# Nanobody changes at a helix-and-loop site on a bacterial protein

The target, a bacterial protein annotated only as "signal peptide prediction": MTHWRAIVRLLWASPCSAVGIVLAGVPLLAGGRARWSSGALEVTYRESEADCGRLARKLAFRGIVFGHVILAVTRSELLSIGPHERVHVRQYERWGPLFFFAYGASSIWQLLRGRSAYWDNHFEIEARARSAEACR

The starting nanobody: QVQLVESGGGLVQAGGSLRLSCTASGRFFSIVQMAWFRQAPGKEREFLATVSFSGGITYYMDSVKGRFTISRDKGKNTVYLQMDSLKPEDTAVYYCTAAGKDPGFTFYWGQGTQVTVSS

The predicted pose of the binder on its target:
Amino acid sequence: MTHWRAIVRLLWASPCSAVGIVLAGVPLLAGGRARWSSGALEVTYRESEADCGRLARKLAFRGIVFGHVILAVTRSELLSIGPHERVHVRQYERWGPLFFFAYGASSIWQLLRGRSAYWDNHFEIEARARSAEACR
Amino acid sequence: QVQLVESGGGLVQAGGSLRLSCTASGRFFSIVQMAWFRQAPGKEREFLATVSFSGGITYYMDSVKGRFTISRDKGKNTVYLQMDSLKPEDTAVYYCTAAGKDPGFTFYWGQGTQVTVSS
């Protein structure tokens, strides 16, 4: 039964989603939009980079996920980064509140081994690999 | 435009080995990660393994862990898949993918190479 499993995953990741909802207040109070789509809450500030100031445009390719909340600066950016961010949603569903610590531990581990904290982070490697399926 | 060319596929007896290679060419600044997928007749395409280009960090699906080894050559923009202890179930078209630092996490796909494992 897929419905009860979806509920359990939502509850398990809910502390992280709550952080995302609080943080979503910033773009939403600035005139942004929120949309529930395909099992996640997508929150955007503007429709395109042309509608954004310099700082917002610099951040446009750095979407962020908290549980089931995906924060992106523009909707156009979200269309391209969405598959990657949805792998992070699934990681939050698996790890729940522990994901913050697991992600950090992976980055620290790679730094201690002389590697990249971001490009060699195990969760980022997985997200890049699995998002290729959606881009095909 | 980015092109991925797979090679090394073919027919092999069960228990044998094959080494696939895939070279990325075209206009892109740098590869950050490459991966292998496969698709058997009548089945969904499945992810097998990936390797990061900066640190060489690998991630494998359980179905191939221990039998398949992914590696990369940064200088040639090339990824390899060493497939050992091949089983008839491994018969499929094998696809290479690559991710660059392009905005939006664009992935590029190769044409595929056939691997057939006879019993």

The site combines helical target residues, including I81, H84 and I125 to E133, with a loop carrying R115, W119 and D120. Numbering is sequential along each chain, not by an antibody scheme. All structures and binding effects described here come from computation, not experiment.

## Contacts of CDR2 and CDR3

The first candidate combines I57->V in CDR2 with F105->Y in CDR3. I57 lies against target Q110, R115, D120 and I125, and F105 against I81 and H84. Predicted binding is improved, and this becomes the working design. V57 gives up Q110 and Y105 gives up I81, while binder G55 gains a backbone hydrogen bond to target R115. The smaller valine may let CDR2 settle closer, though neither change is tested alone.

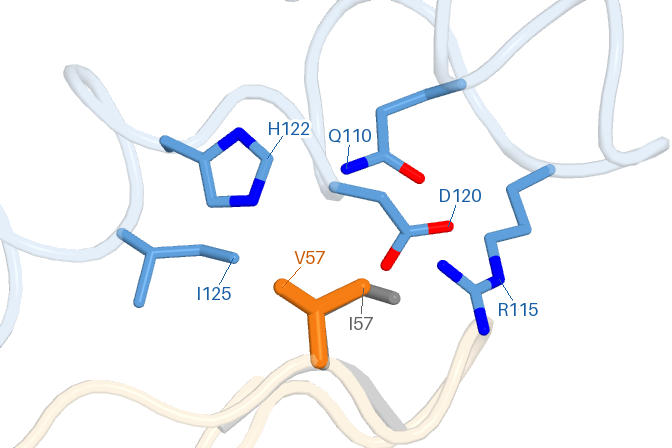
I57->V near target Q110, R115, D120 and I125, with the old side chain gray, the new one orange and target residues blue. Here and below, any dashes link polar atoms that lie close in one sampled model; some don't hold up in repeat predictions, and the text doesn't count them.

Next come S52->T and A99->W. S52 hydrogen-bonds to target D120 and touches I125; A99, in CDR3, has no lasting contact. The modelled interface improves, and both changes are kept. T52 retains the bond and adds packing against D120. W99 covers target R128, A129 and A132 and bonds to the R128 backbone. The extra buried surface probably outweighs the hydrogen bonds that binder Y59 loses.

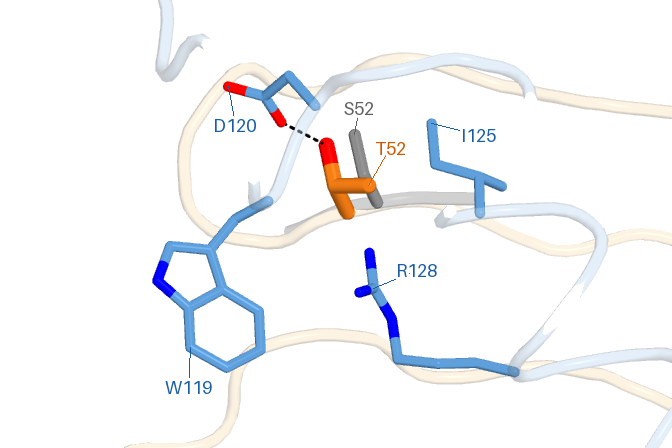
S52->T beside target W119, D120, I125 and R128.

G55->L and Y59->F both alter CDR2, where the G55 backbone bonds to target D120 and Y59 only grazes I125 and R130. This candidate is predicted to bind far worse and is dropped. No reliable bound arrangement emerges, so contacts cannot explain the result. One possibility is that the turn at 55 needs glycine's flexibility.

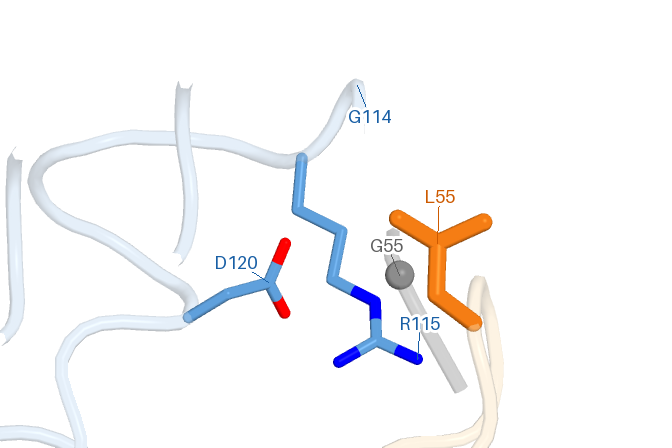
G55->L near target G114, R115 and D120.

Another candidate pairs G55->A with Y105->S. G55 bonds to target D120, while Y105 now rests on I81 and H84 and bonds to Y118. The modelled interaction gets much weaker. A55 touches target R115 instead of D120, binder S54 loses its own D120 bond, and S105 has no stable partner. Both loops give up contacts, so either change could be responsible.

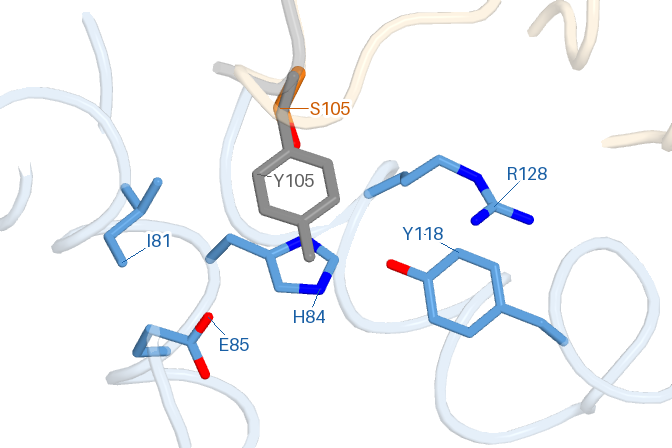
Y105->S near target I81, H84, E85 and Y118.

## Around target I125 and W119

T50->L replaces a CDR2 residue that just brushes target I125, and K101->M replaces a CDR3 lysine lying against W119. Predicted binding is reduced, so the working design stands. L50 reaches target I125 and A129, but binder Q33 loses its packing and hydrogen bond with I125, and M101 scarcely meets W119. The leucine may crowd out a useful neighbor.

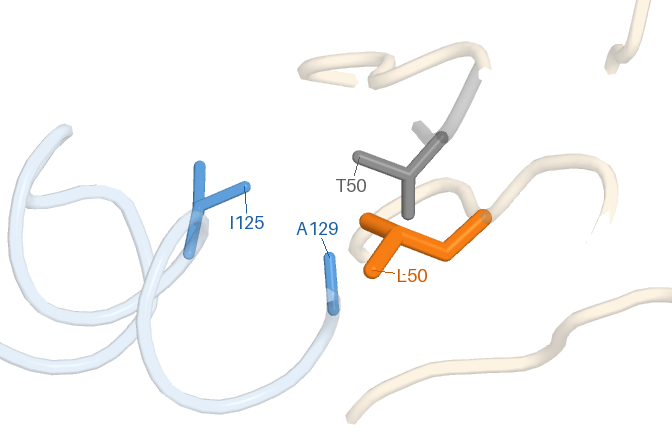
T50->L beside target I125 and A129.

V32->T, in CDR1, and K101->Q alter two residues that rest on target W119. Predicted binding is essentially unchanged, and neither is adopted. T32, shaped much like valine, keeps the contact, while Q101 largely withdraws. Close packing from position 101 therefore seems dispensable.

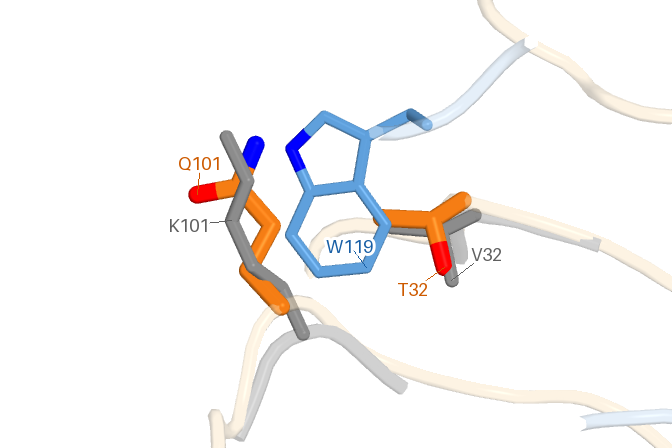
V32->T and K101->Q beside target W119.

## The edges of the site and the D120 loop

Y59->L and G104->R change residues with only glancing contacts: Y59 with target I125 and R130, and G104 with S80 and I81. The modelled interaction gets stronger, and both join the working design. L59 packs against target I125 and E126, and R104 forms a salt bridge with E49, although binder Y105 loses its bond to Y118. A better-fitting aliphatic group and a new charge pair could each contribute.

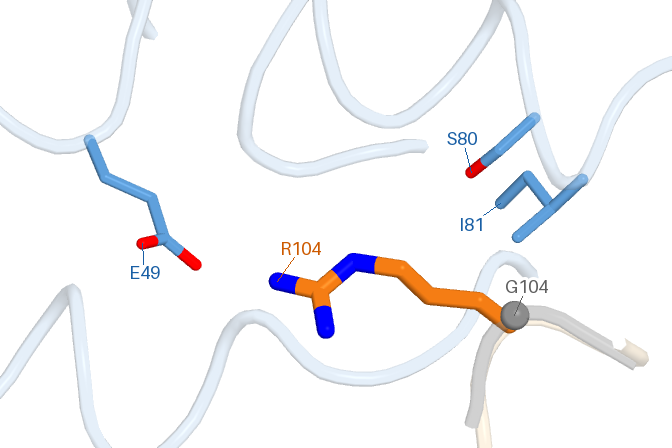
G104->R near target E49, S80 and I81.

G55->S is combined with P103->D. G55 supplies its backbone bond to target D120, and P103 sits loosely by R62 and I81. The modelled interface deteriorates, and the candidate is set aside. S55 touches R115 and bonds to D120 itself, but binder S54 loses its D120 bond and T52 its packing there. D103 finds no steady partner. Even a small side chain at 55 appears to disturb its neighbors.

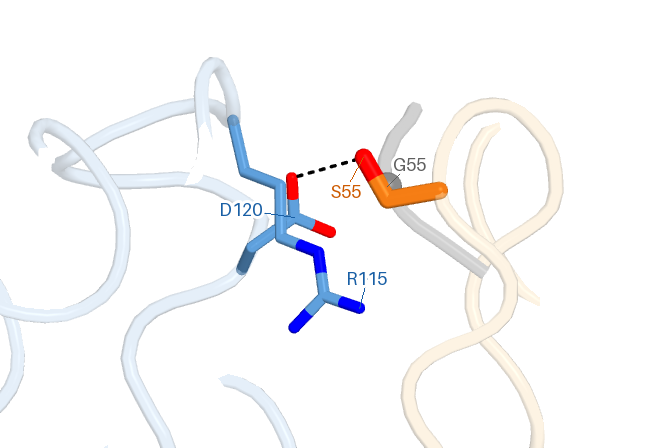
G55->S beside target R115 and D120.

The following candidate carries G55->K and F107->I, replacing the glycine at target D120 and a CDR3 ring that covers A132 and C135. Predicted binding is sharply reduced. K55 lies against target R115, potentially an unfavorable meeting of positive charges, and binder T52 and S54 again lose contacts with D120. I107 reaches only A132, which may add to the loss.

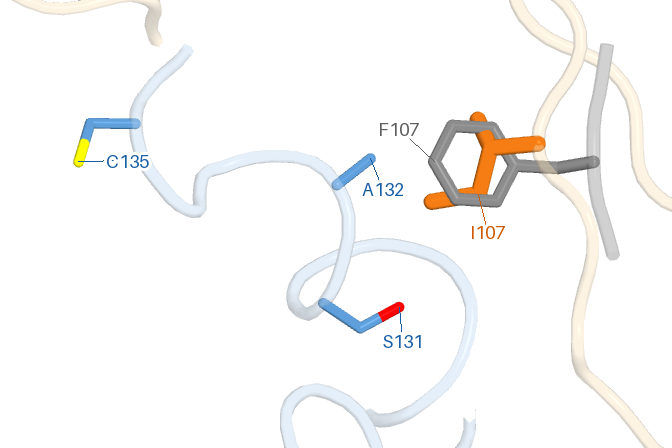
F107->I near target S131, A132 and C135.

## CDR1 and CDR3 along the target surface

V32->F enlarges a residue touching target W119, while Y105->N removes a ring that contacts I81 and H84 and now bonds to E85. This candidate is predicted to bind worse and is not kept. F32 adds contact with R128, but N105 holds only H84, through packing and a hydrogen bond. The backbone bond of binder G55 also moves from D120 to R115. As with serine, a small polar residue at 105 may cover too little surface.

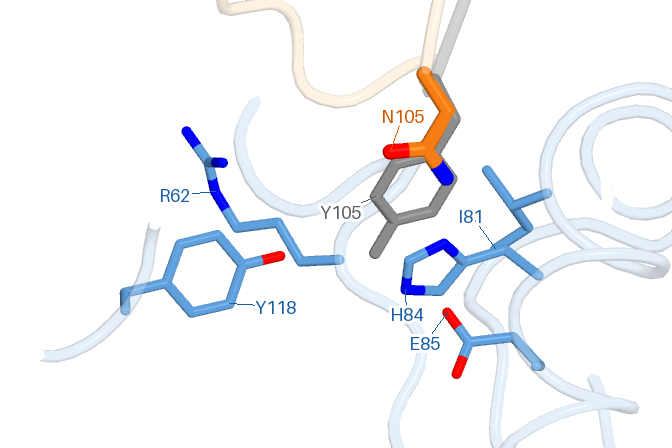
Y105->N near target I81, H84, E85 and Y118.

V32->P and K101->Y again alter the pair resting on target W119. The modelled interface deteriorates markedly. P32 keeps that contact and Y101 hardly makes it, while binder S54 and G55 both lose their bonds to D120. Proline's constrained backbone or tyrosine's bulk may shift the nanobody enough to dislodge CDR2.

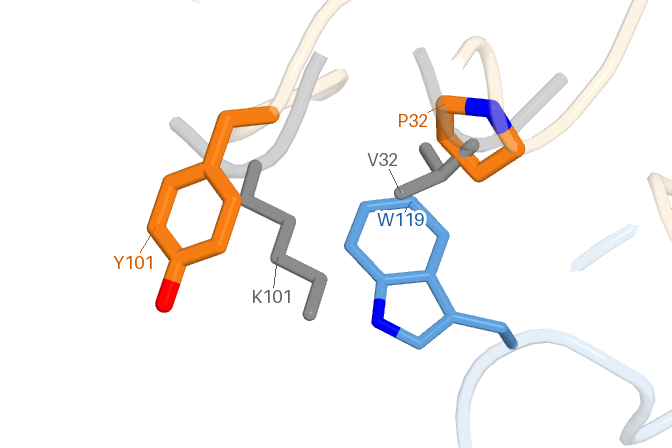
V32->P and K101->Y beside target W119.

G56->S and P103->A affect marginal contacts, G56 with target D120 and P103 with R62 and I81. Predicted binding stays about the same, as does the working design. S56 makes no lasting contact, and A103 settles against R62. Both positions seem to tolerate these small residues.

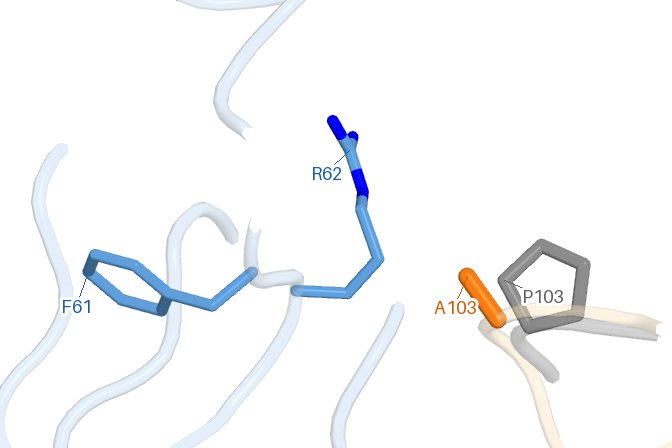
P103->A near target F61 and R62.

## CDR2 at target R115 and D120

With G55->I and F107->V, branched side chains replace the glycine bonded to target D120 and the ring over A132 and C135. The modelled interaction becomes far weaker. I55 meets target R115, while binder V57 loses that contact and T52 loses its hold on D120. V107 only skims its partners. Displacement of CDR2 and thinner CDR3 packing probably both matter.

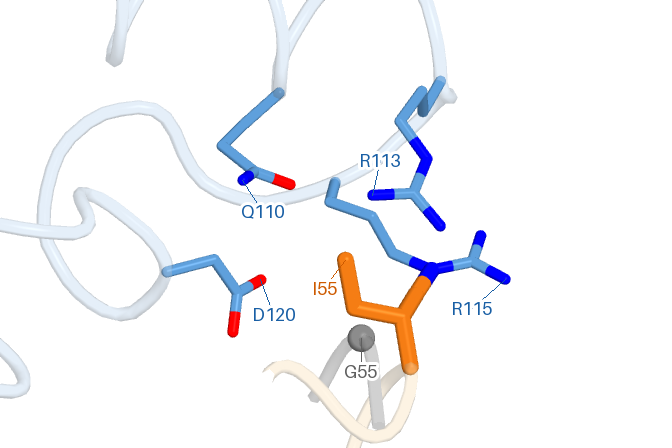
G55->I near target Q110, R113, R115 and D120.

G55->P accompanies V57->S. G55 bonds to target D120, and V57 lies against R115, D120 and I125. The candidate is predicted to bind much worse. P55 touches R115 but has no backbone NH to donate, binder T52 and S54 lose their D120 bonds, and S57 makes only faint contacts. The loop seems to forfeit polar anchoring and nonpolar packing together.

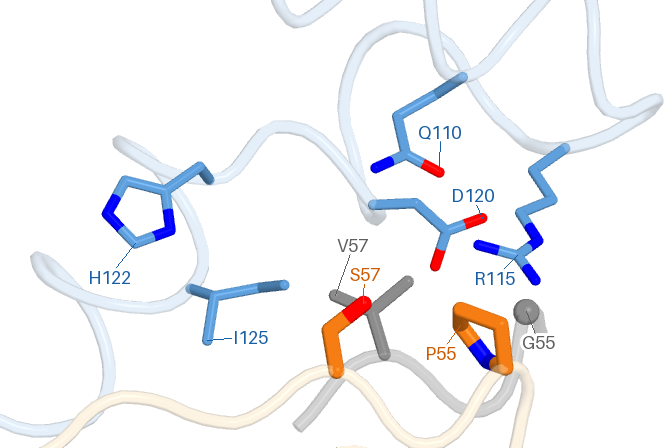
G55->P and V57->S near target Q110, R115, D120 and I125.

T52->V and L59->V place valines where T52 bonds to target D120 and touches I125, and L59 packs against I125 and E126. Predicted binding is greatly reduced, and the working design is retained. V52 keeps only I125, binder G55 loses its D120 bond, and V59 barely reaches the helix. Valine resembles threonine but lacks its hydroxyl, suggesting that this group matters, although the shortened residue at 59 may share responsibility.

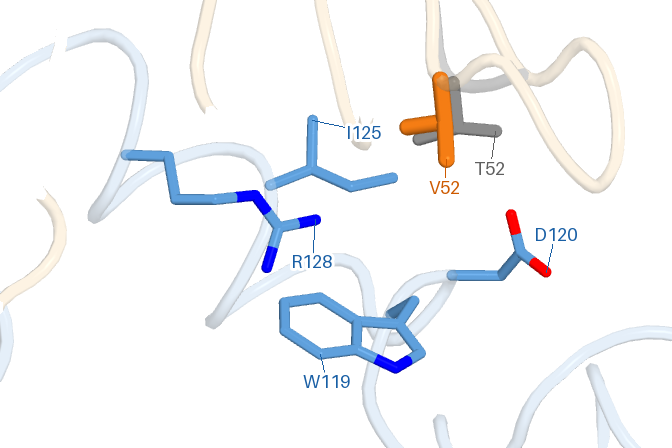
T52->V beside target W119, D120, I125 and R128.

## What the predictions favor

The best design carries S52->T, I57->V, Y59->L, A99->W, G104->R and F105->Y: QVQLVESGGGLVQAGGSLRLSCTASGRFFSIVQMAWFRQAPGKEREFLATVTFSGGVTLYMDSVKGRFTISRDKGKNTVYLQMDSLKPEDTAVYYCTAWGKDPRYTFYWGQGTQVTVSS

It is predicted to bind far better than the start, with moderate confidence in the modelled interface.

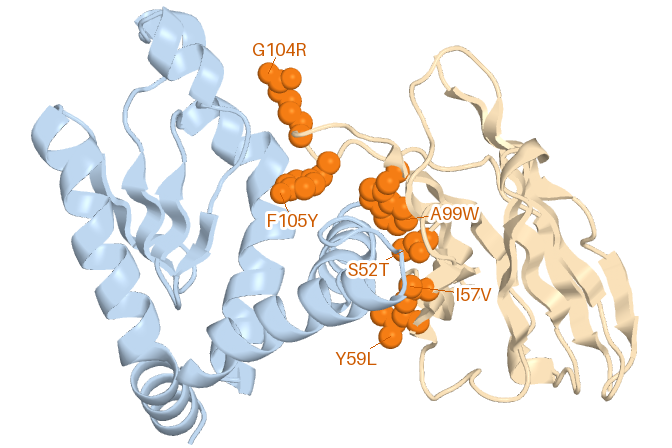
The final complex, with the target pale blue, the binder pale orange and side chains that differ from the start as orange spheres.

Because changes come in pairs, individual preferences remain inferences. The predictions most consistently favor hydrogen bonds to target D120 from the hydroxyls of binder T52 and S54 and the backbone of G55. They also favor aliphatic V57 and L59 against target I125, with room left for binder Q33, and a compact residue at 32 against W119.

In CDR3, they favor large aromatic side chains: W99 over target R128, A129 and A132, Y105 at I81 and H84, and F107 at A132 and C135. A positive R104 complements target E49.

The predictions argue against any replacement tried for binder G55, removing the hydroxyl at 52, added bulk at 50, proline at 32 combined with tyrosine at 101, and smaller side chains in place of V57, L59, Y105 or F107.